Designing a minibinder against a Eubacteriales helix-turn-helix protein

Target sequence: MIADEMKVDKLQTGKKIQSLMEKNGDSVQGLSQRIGLSKSAIRNYINGNNPPSLQNLGVIANIYNVSIADIVVYRREK

Starting binder: PFEELAKIVEGMDPKDAIKLLEKLKKAARKIAKILHKIAKEVKGDKELAKIVEKIQDINDDVQVNLAKLLLKAEKRAAQ

A model of the two together, with the target as the first chain:
């Protein structure tokens, strides 16, 4: 295994996405309509169940004028 | 329904309104996590899944409106 134990912190990444939505006035429905993803997918992101794909992170970053690095939070997994 | 909450919050001291709204936001976020777990458990029952999704939509709207009211209360507190 070459990869380190660093993993996406799903909960903190989800909180960051929700904070961005709040700052920009987007509901789950609103973001769903803006980027063409299901409400279920967006709920998965903000509740911390699974992070968005790289493609979808790029779309979210572009919509909110931030970098992907501003969205994704990492933690050291044991 | 949120018009009535907005009127109550607007009549409160801004700092007290912020504390109330932050508590309500935290509660709604916890509810969202519980609803997501329930939605996964009921995935095999299409009728029950639809009911759970309607409840999820309502809670999504609650979270959005609480965030809006909190922003307004924070602006009042800054004045």
């Amino acid at each position: 295994m070459i990869a380190d134990e660093m993993k996406v912190d799903k909960l903190q990444t989800g909180k960051k996405i929700q904070s961005l939505m709040e700052k920009n006035g987007d509901s789950v429905q609103g973001l769903s309509q803006r980027i063409g993803l299901s409400k279920s997918a967006i709920r998965n992101y903000i509740n911390g169940n699974n992070p968005p794909s790289l493609q979808n992170l790029g779309v979210i970053a572009n919509i909110y004028n931030v970098s992907i690095a501003d969205i994704v939070v990492y933690r050291r997994e044991k | 329904p949120f018009e009535e909450l907005a009127k109550i919050v607007e009549g409160m001291d801004p700092k007290d309104a912020i504390k109330l709204l932050e508590k309500l936001k935290k509660a709604a976020r916890k509810i969202a996590k519980i609803l997501h777990k329930i939605a996964k458990e009921v995935k095999g029952d299409k009728e029950l899944a639809k009911i759970v999704e309607k409840i999820q939509d309502i809670n999504d709207d609650v979270q959005v409106n609480l965030a809006k009211l909190l922003l307004k209360a924070e602006k009042r507190a800054a004045q």

The site on this helix-turn-helix protein is mostly helical and polar, including target Lys15, Gln18 and Glu22, the basic pair Lys39 and Arg43, and Asn44, Asn47 and Asn49. The binder meets it with helices 2 and 3. All structures and binding effects here are computed estimates, untested by experiment. Each step mutates the parent sequence, meaning the best design so far.

1. Q: In binder helix 3, Asp60 touches target Val28 and forms a salt bridge with target Arg43, while Ala67 rests against target Glu22. True or false: D60N with A67R strengthens binding.

A: False; predicted binding gets weaker. No reliable pose emerges. Neutralizing Asp60 probably sacrifices its salt bridge, though either mutation could be responsible.

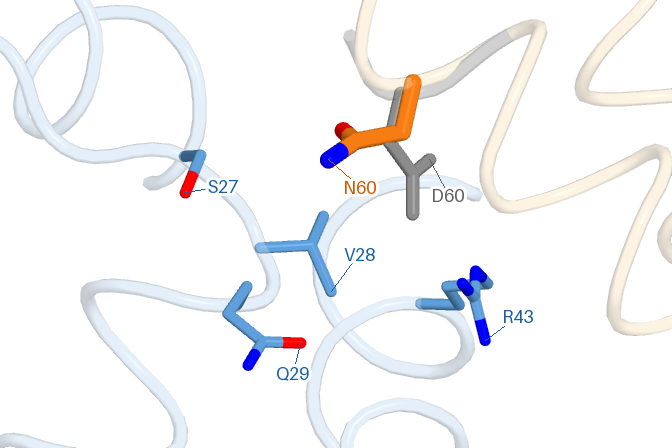
D60N is overlaid on the parent's pose, with the old side chain gray, the new one orange, and target residues including Val28 and Arg43 blue. These views use one predicted model apiece and draw its polar contacts as dashes; the description keeps to bonds found in a majority of the models.

2. Q: Binder Glu53, in helix 3, only grazes target Lys39 and Arg43. If E53L goes in, is the complex more or less stable?

A: Less stable, by prediction, with no dependable pose. Leucine removes a negative charge that may complement this basic patch even without close contact.

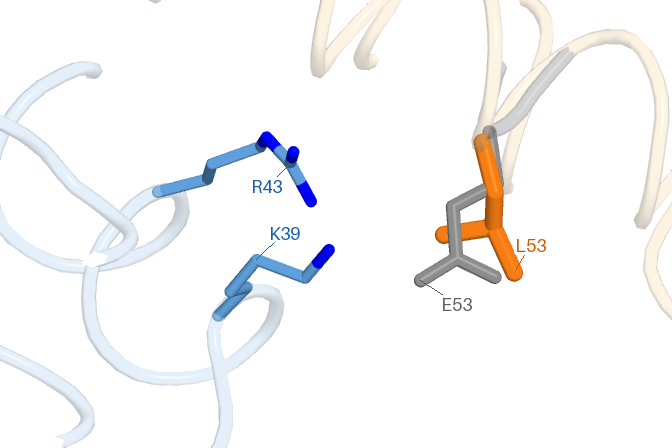
E53L is overlaid on the parent's pose beside target Lys39 and Arg43.

3. Q: Binder Lys33, in helix 2, brushes target Leu11 and Asn47, and binder Asp60 pairs with target Arg43. Do K33I and D60W render the binder less effective?

A: Yes, it is predicted to be less effective, and its placement is uncertain. Bulky, uncharged tryptophan likely suits Arg43 less than aspartate does, but K33I may contribute.

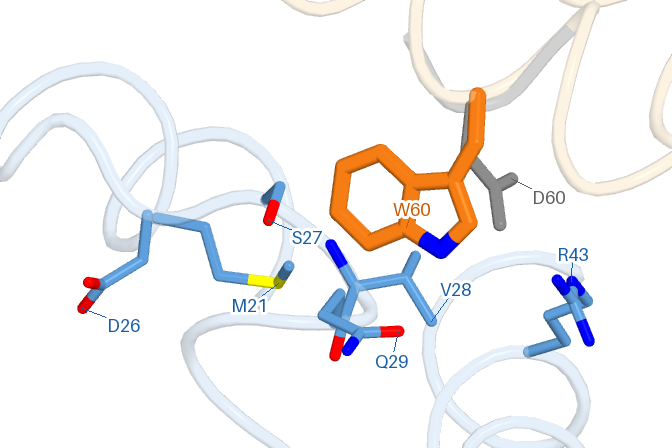
D60W is overlaid on the parent's pose near target Val28 and Arg43.

4. Q: Binder Ala32, in helix 2, scarcely reaches target Asn47, and binder Leu71, in helix 3, has no consistent partner. Is the A32S, L71N variant going to bind worse?

A: No, modeled binding is better, and both mutations enter the parent sequence. Ser32's small hydroxyl hydrogen-bonds to target Asn47, a plausible reason. Asn71 makes no steady contact here, but its contribution cannot be separated.

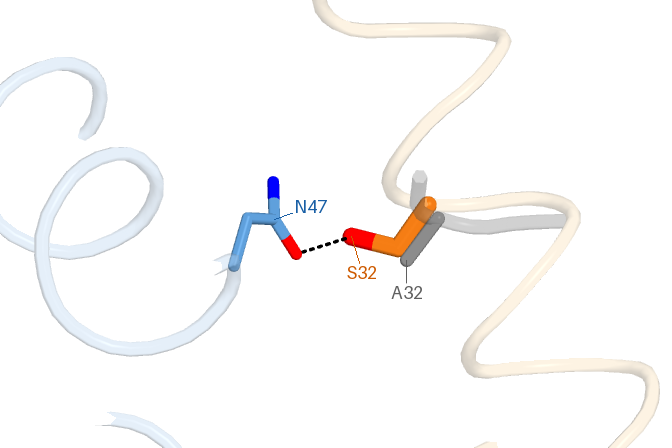
A32S is shown beside target Asn47.

5. Q: Binder Lys25, in helix 2, forms a salt bridge with target Glu22, and binder Gln56, in helix 3, leans on target Arg43. Do K25V and Q56R weaken binding?

A: Yes, greatly, in the prediction. No pose is trustworthy, but valine cannot keep the bridge, and the new arginine may repel Arg43.

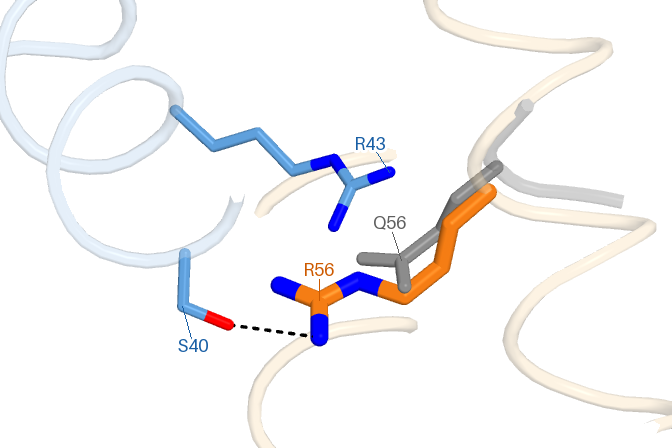
Q56R is shown with target Ser40 and Arg43.

6. Q: Binder Ala67 lies against target Glu22. Good or bad for binding: A67I?

A: Bad, as computed, with no clear docking arrangement. A branched hydrophobic side chain may fit poorly against this charged surface.

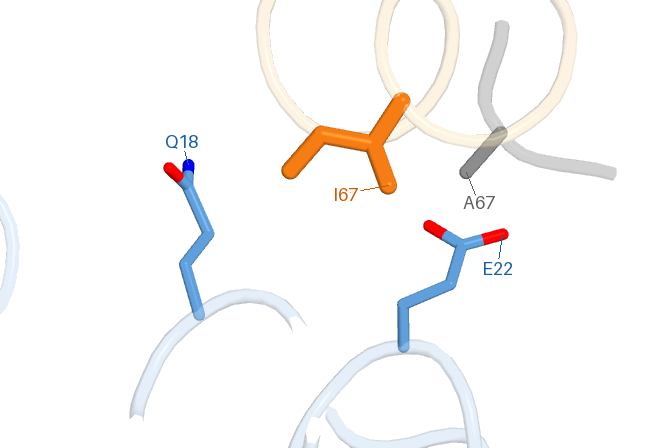
A67I is shown with target Gln18 and Glu22.

7. Q: Binder Ser32, Asp60 and Ala67 contact target Asn47, Arg43 and Glu22, respectively. True or false: combining S32N, D60S and A67I strengthens binding.

A: False; predicted binding is much weaker and the pose unresolved. A67I is already unfavorable alone, and the other mutations probably disturb a hydrogen bond and remove a salt bridge.

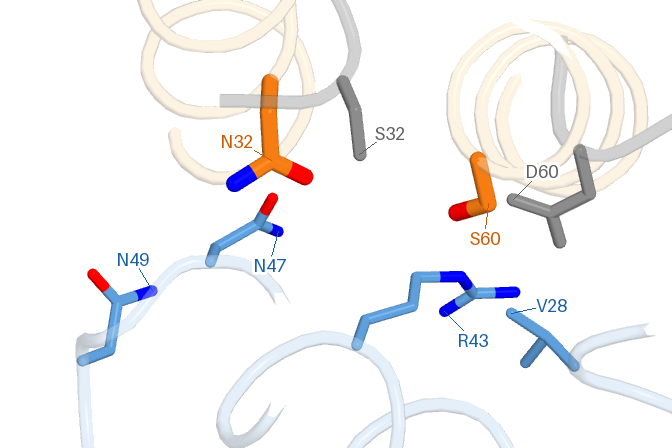
D60S and S32N are shown with target Val28, Arg43, Asn47 and Asn49.

8. Q: Binder Gln63, in helix 3, hydrogen-bonds to target Gln18, while binder Ser32 and Asp60 hold target Asn47 and Arg43. With S32F, D60S and Q63K, is the complex more or less stable?

A: Far less stable in the model, which finds no convincing pose. All three polar interactions are at risk, so no single mutation can be blamed.

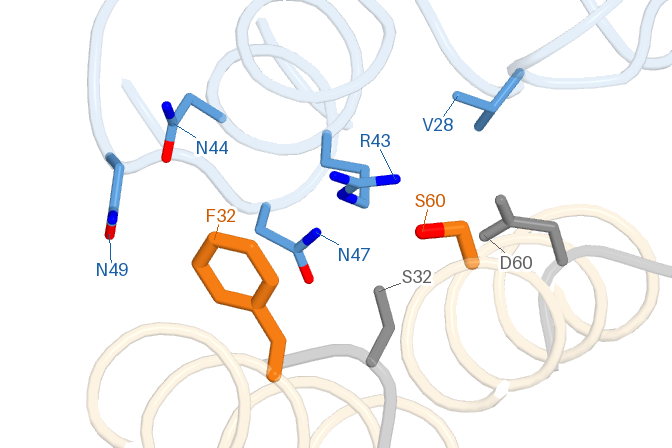
S32F and D60S are shown with target Val28, Arg43 and Asn47.

9. Q: Binder Lys25 pairs with target Glu22, and binder His36, in helix 2, hydrogen-bonds to target Asn44 and Asn49. Do K25Y and H36Q render the binder less effective?

A: No; it is predicted to be about equally effective, so the parent sequence stays. Tyr25 lies against target Lys15 and hydrogen-bonds to target Gln18, while Gln36 touches target Arg43 and bonds to target Asn44. Binder Arg29 and Gln63 lose their bonds to Gln18 but gain other contacts, so gains and losses may cancel.

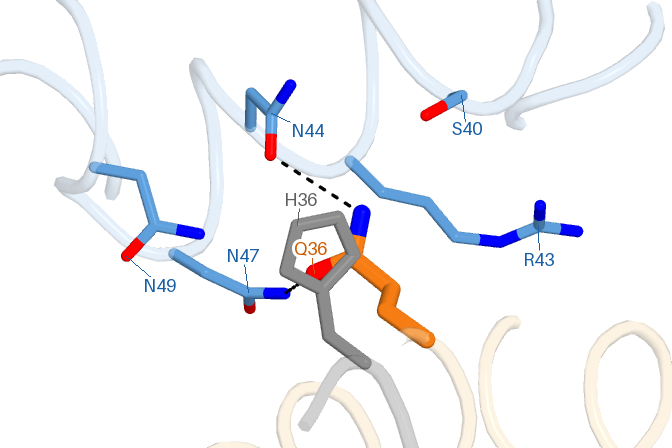
H36Q is shown with target Arg43, Asn44, Asn47 and Asn49.

10. Q: Binder His36 still bonds to target Asn44 and Asn49. Is the variant with H36Q alone going to bind worse?

A: No, far better by prediction, and it becomes the parent sequence. Gln36 rests against target Arg43 and hydrogen-bonds to target Asn44, Asn47 and Asn49. Its flexible amide, both donor and acceptor, seems well matched to this cluster. By comparison, K25Y appears to offset that gain in step 9.

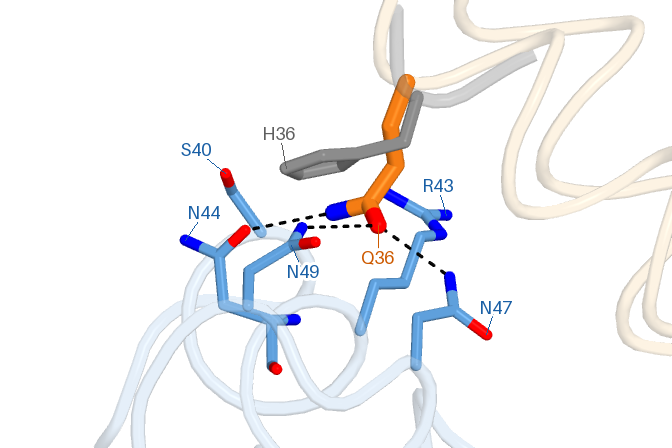
H36Q is shown among target Ser40, Arg43, Asn44, Asn47 and Asn49.

11. Q: Binder Lys25 bridges to target Glu22, whereas binder Asn65, in helix 3, has no steady target contact. Do K25Y and N65K weaken binding?

A: Yes, predicted binding drops sharply. Tyr25 merely touches target Gln18, and Lys65 finds no partner. Binder Arg29 loses target Lys15 and Gln18, and binder Ala67 loses target Glu22. The salt bridge seems traded for little, though N65K may also matter.

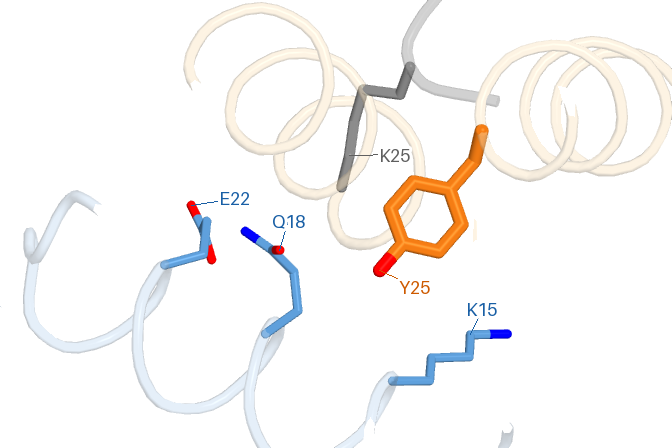
K25Y is shown with target Lys15, Gln18 and Glu22.

12. Q: Binder Lys25 and Ala67 contact target Glu22, and binder Ser32 bonds to target Asn47. Good or bad for binding: K25Y, S32A and A67I together?

A: Very bad, as modeled. Tyr25 contacts target Lys15 and Gln18, and Ile67 meets target Ser19 and Glu22, but Ala32 cannot keep the hydrogen bond. That loss, the missing salt bridge and isoleucine's bulk probably outweigh the new contacts.

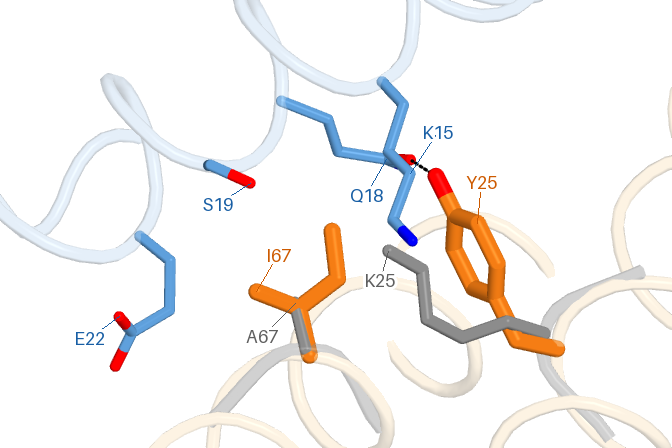
A67I and K25Y are shown near target Lys15, Gln18, Ser19 and Glu22, with the old binder overlaid on the new pose.

13. Q: Binder Pro1, in a loop, has no steady partner, binder Lys25 pairs with target Glu22, and binder Val64, in helix 3, touches target Ser27. True or false: P1S, K25Y and V64G together strengthen binding.

A: True, predicted binding improves, and all three join the parent sequence. Tyr25 lies along target Lys15 and Gln18, hydrogen-bonding to the latter. Gly64 only skims the target, and Ser1 stays free. Binder Glu22 gains a salt bridge to target Lys15, and binder Arg29 switches from target Lys15 and Gln18 to Leu11. Removing valine's bulk may allow a fit that suits tyrosine, but no variant isolates this.

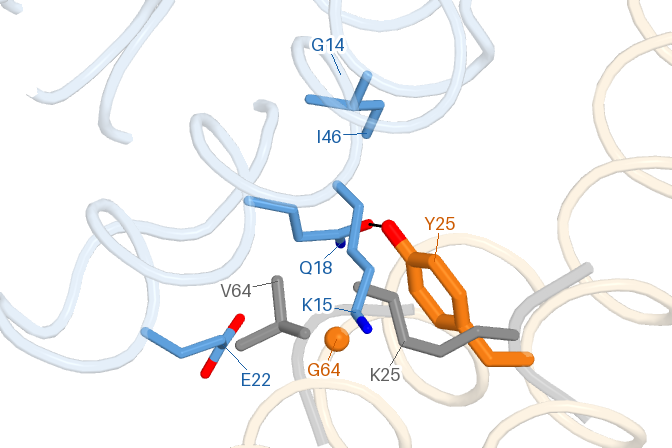
K25Y and V64G are shown near target Lys15, Gln18 and Glu22, with the old binder overlaid on the new pose.

14. Q: Binder Gln63 now hydrogen-bonds to target Gln18 and Asn47, and binder Leu70, in helix 3, grazes target Lys15. With Q63N and L70H, is the complex more or less stable?

A: Much less stable, as computed. Asn63 makes only a backbone hydrogen bond to target Gln18, His70 remains peripheral, and binder Ser32 and Lys33 lose their bonds to target Asn47. The shorter amide probably cannot span the site, although L70H may share the blame.

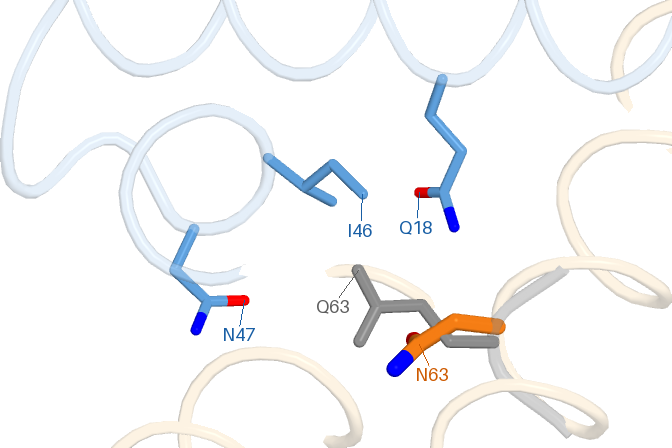
Q63N is shown with target Gln18, Ile46 and Asn47.

15. Q: Binder Arg29, in helix 2, hydrogen-bonds to the backbone of target Leu11 and Ile46, while binder Leu70 hardly reaches target Lys15. Do R29E and L70F render the binder less effective?

A: Yes, far less effective in the prediction. The pose shifts, Glu29 only touches target Asn47, Phe70 has no steady partner, and binder Gln63 loses target Gln18. A likely cause is that glutamate cannot donate hydrogen bonds to backbone carbonyls, though L70F is not tested alone.

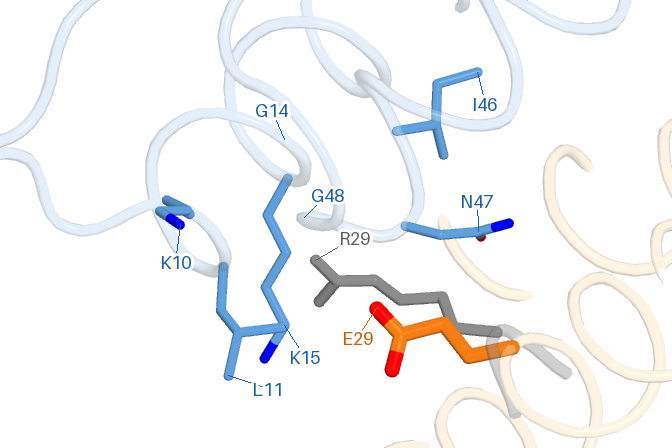
R29E is shown with target Leu11, Ile46 and Asn47.

16. Q: Binder Glu53 and Asn59, both in helix 3, currently lack steady target contacts. Is the E53D, N59Q variant going to bind worse?

A: No, it is expected to bind better, and both mutations are kept. Asp53 forms a salt bridge with target Lys39, while Gln59 stays unengaged. The shorter acid may position its charge better, though an effect of N59Q cannot be excluded.

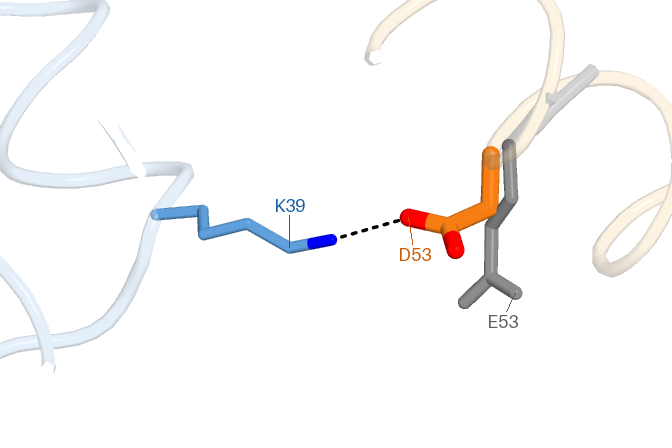
E53D is shown beside target Lys39.

The best design comes from step 16 and is predicted to bind far better than the start. It carries P1S, K25Y, A32S, H36Q, E53D, N59Q, V64G and L71N.

Final binder: SFEELAKIVEGMDPKDAIKLLEKLYKAARKISKILQKIAKEVKGDKELAKIVDKIQDIQDDVQGNLAKLLNKAEKRAAQ

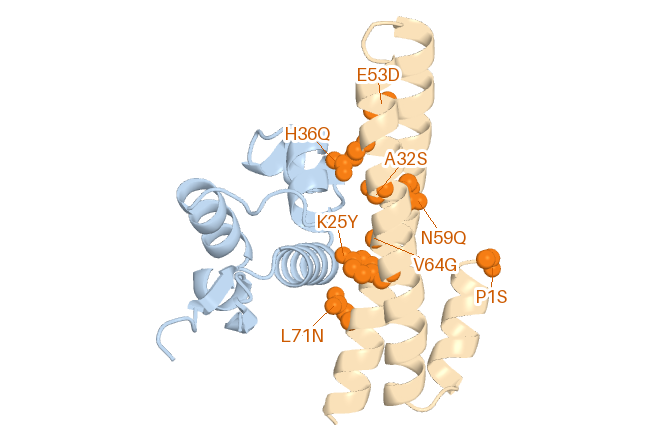
The whole final complex shows the target in pale blue and the binder in pale orange, with side chains that differ from the start as orange spheres.

The predictions favor a polar interface with matched charges. Binder aspartates at 53, 57 and 60 meet target Lys39 and Arg43, and binder Glu22 and Glu74 pair with target Lys15. The target's asparagine cluster favors a small hydroxyl at binder position 32 and, most clearly, glutamine at 36. Binder Arg29 supplies a long donor for the target backbone, binder Gln63 spans target Gln18 and Asn47, and binder Asn71 ends up bonding to target Ser19.

On the binder, Tyr25 appears in an improvement only alongside Gly64 and Ser1. The predictions disfavor leucine at 53 and isoleucine at 67. On evidence from combined mutations, they also argue against removing the acid at 60, replacing Ser32, shortening Gln63, reversing the charge at 29, or adding positive charge beside target Arg43.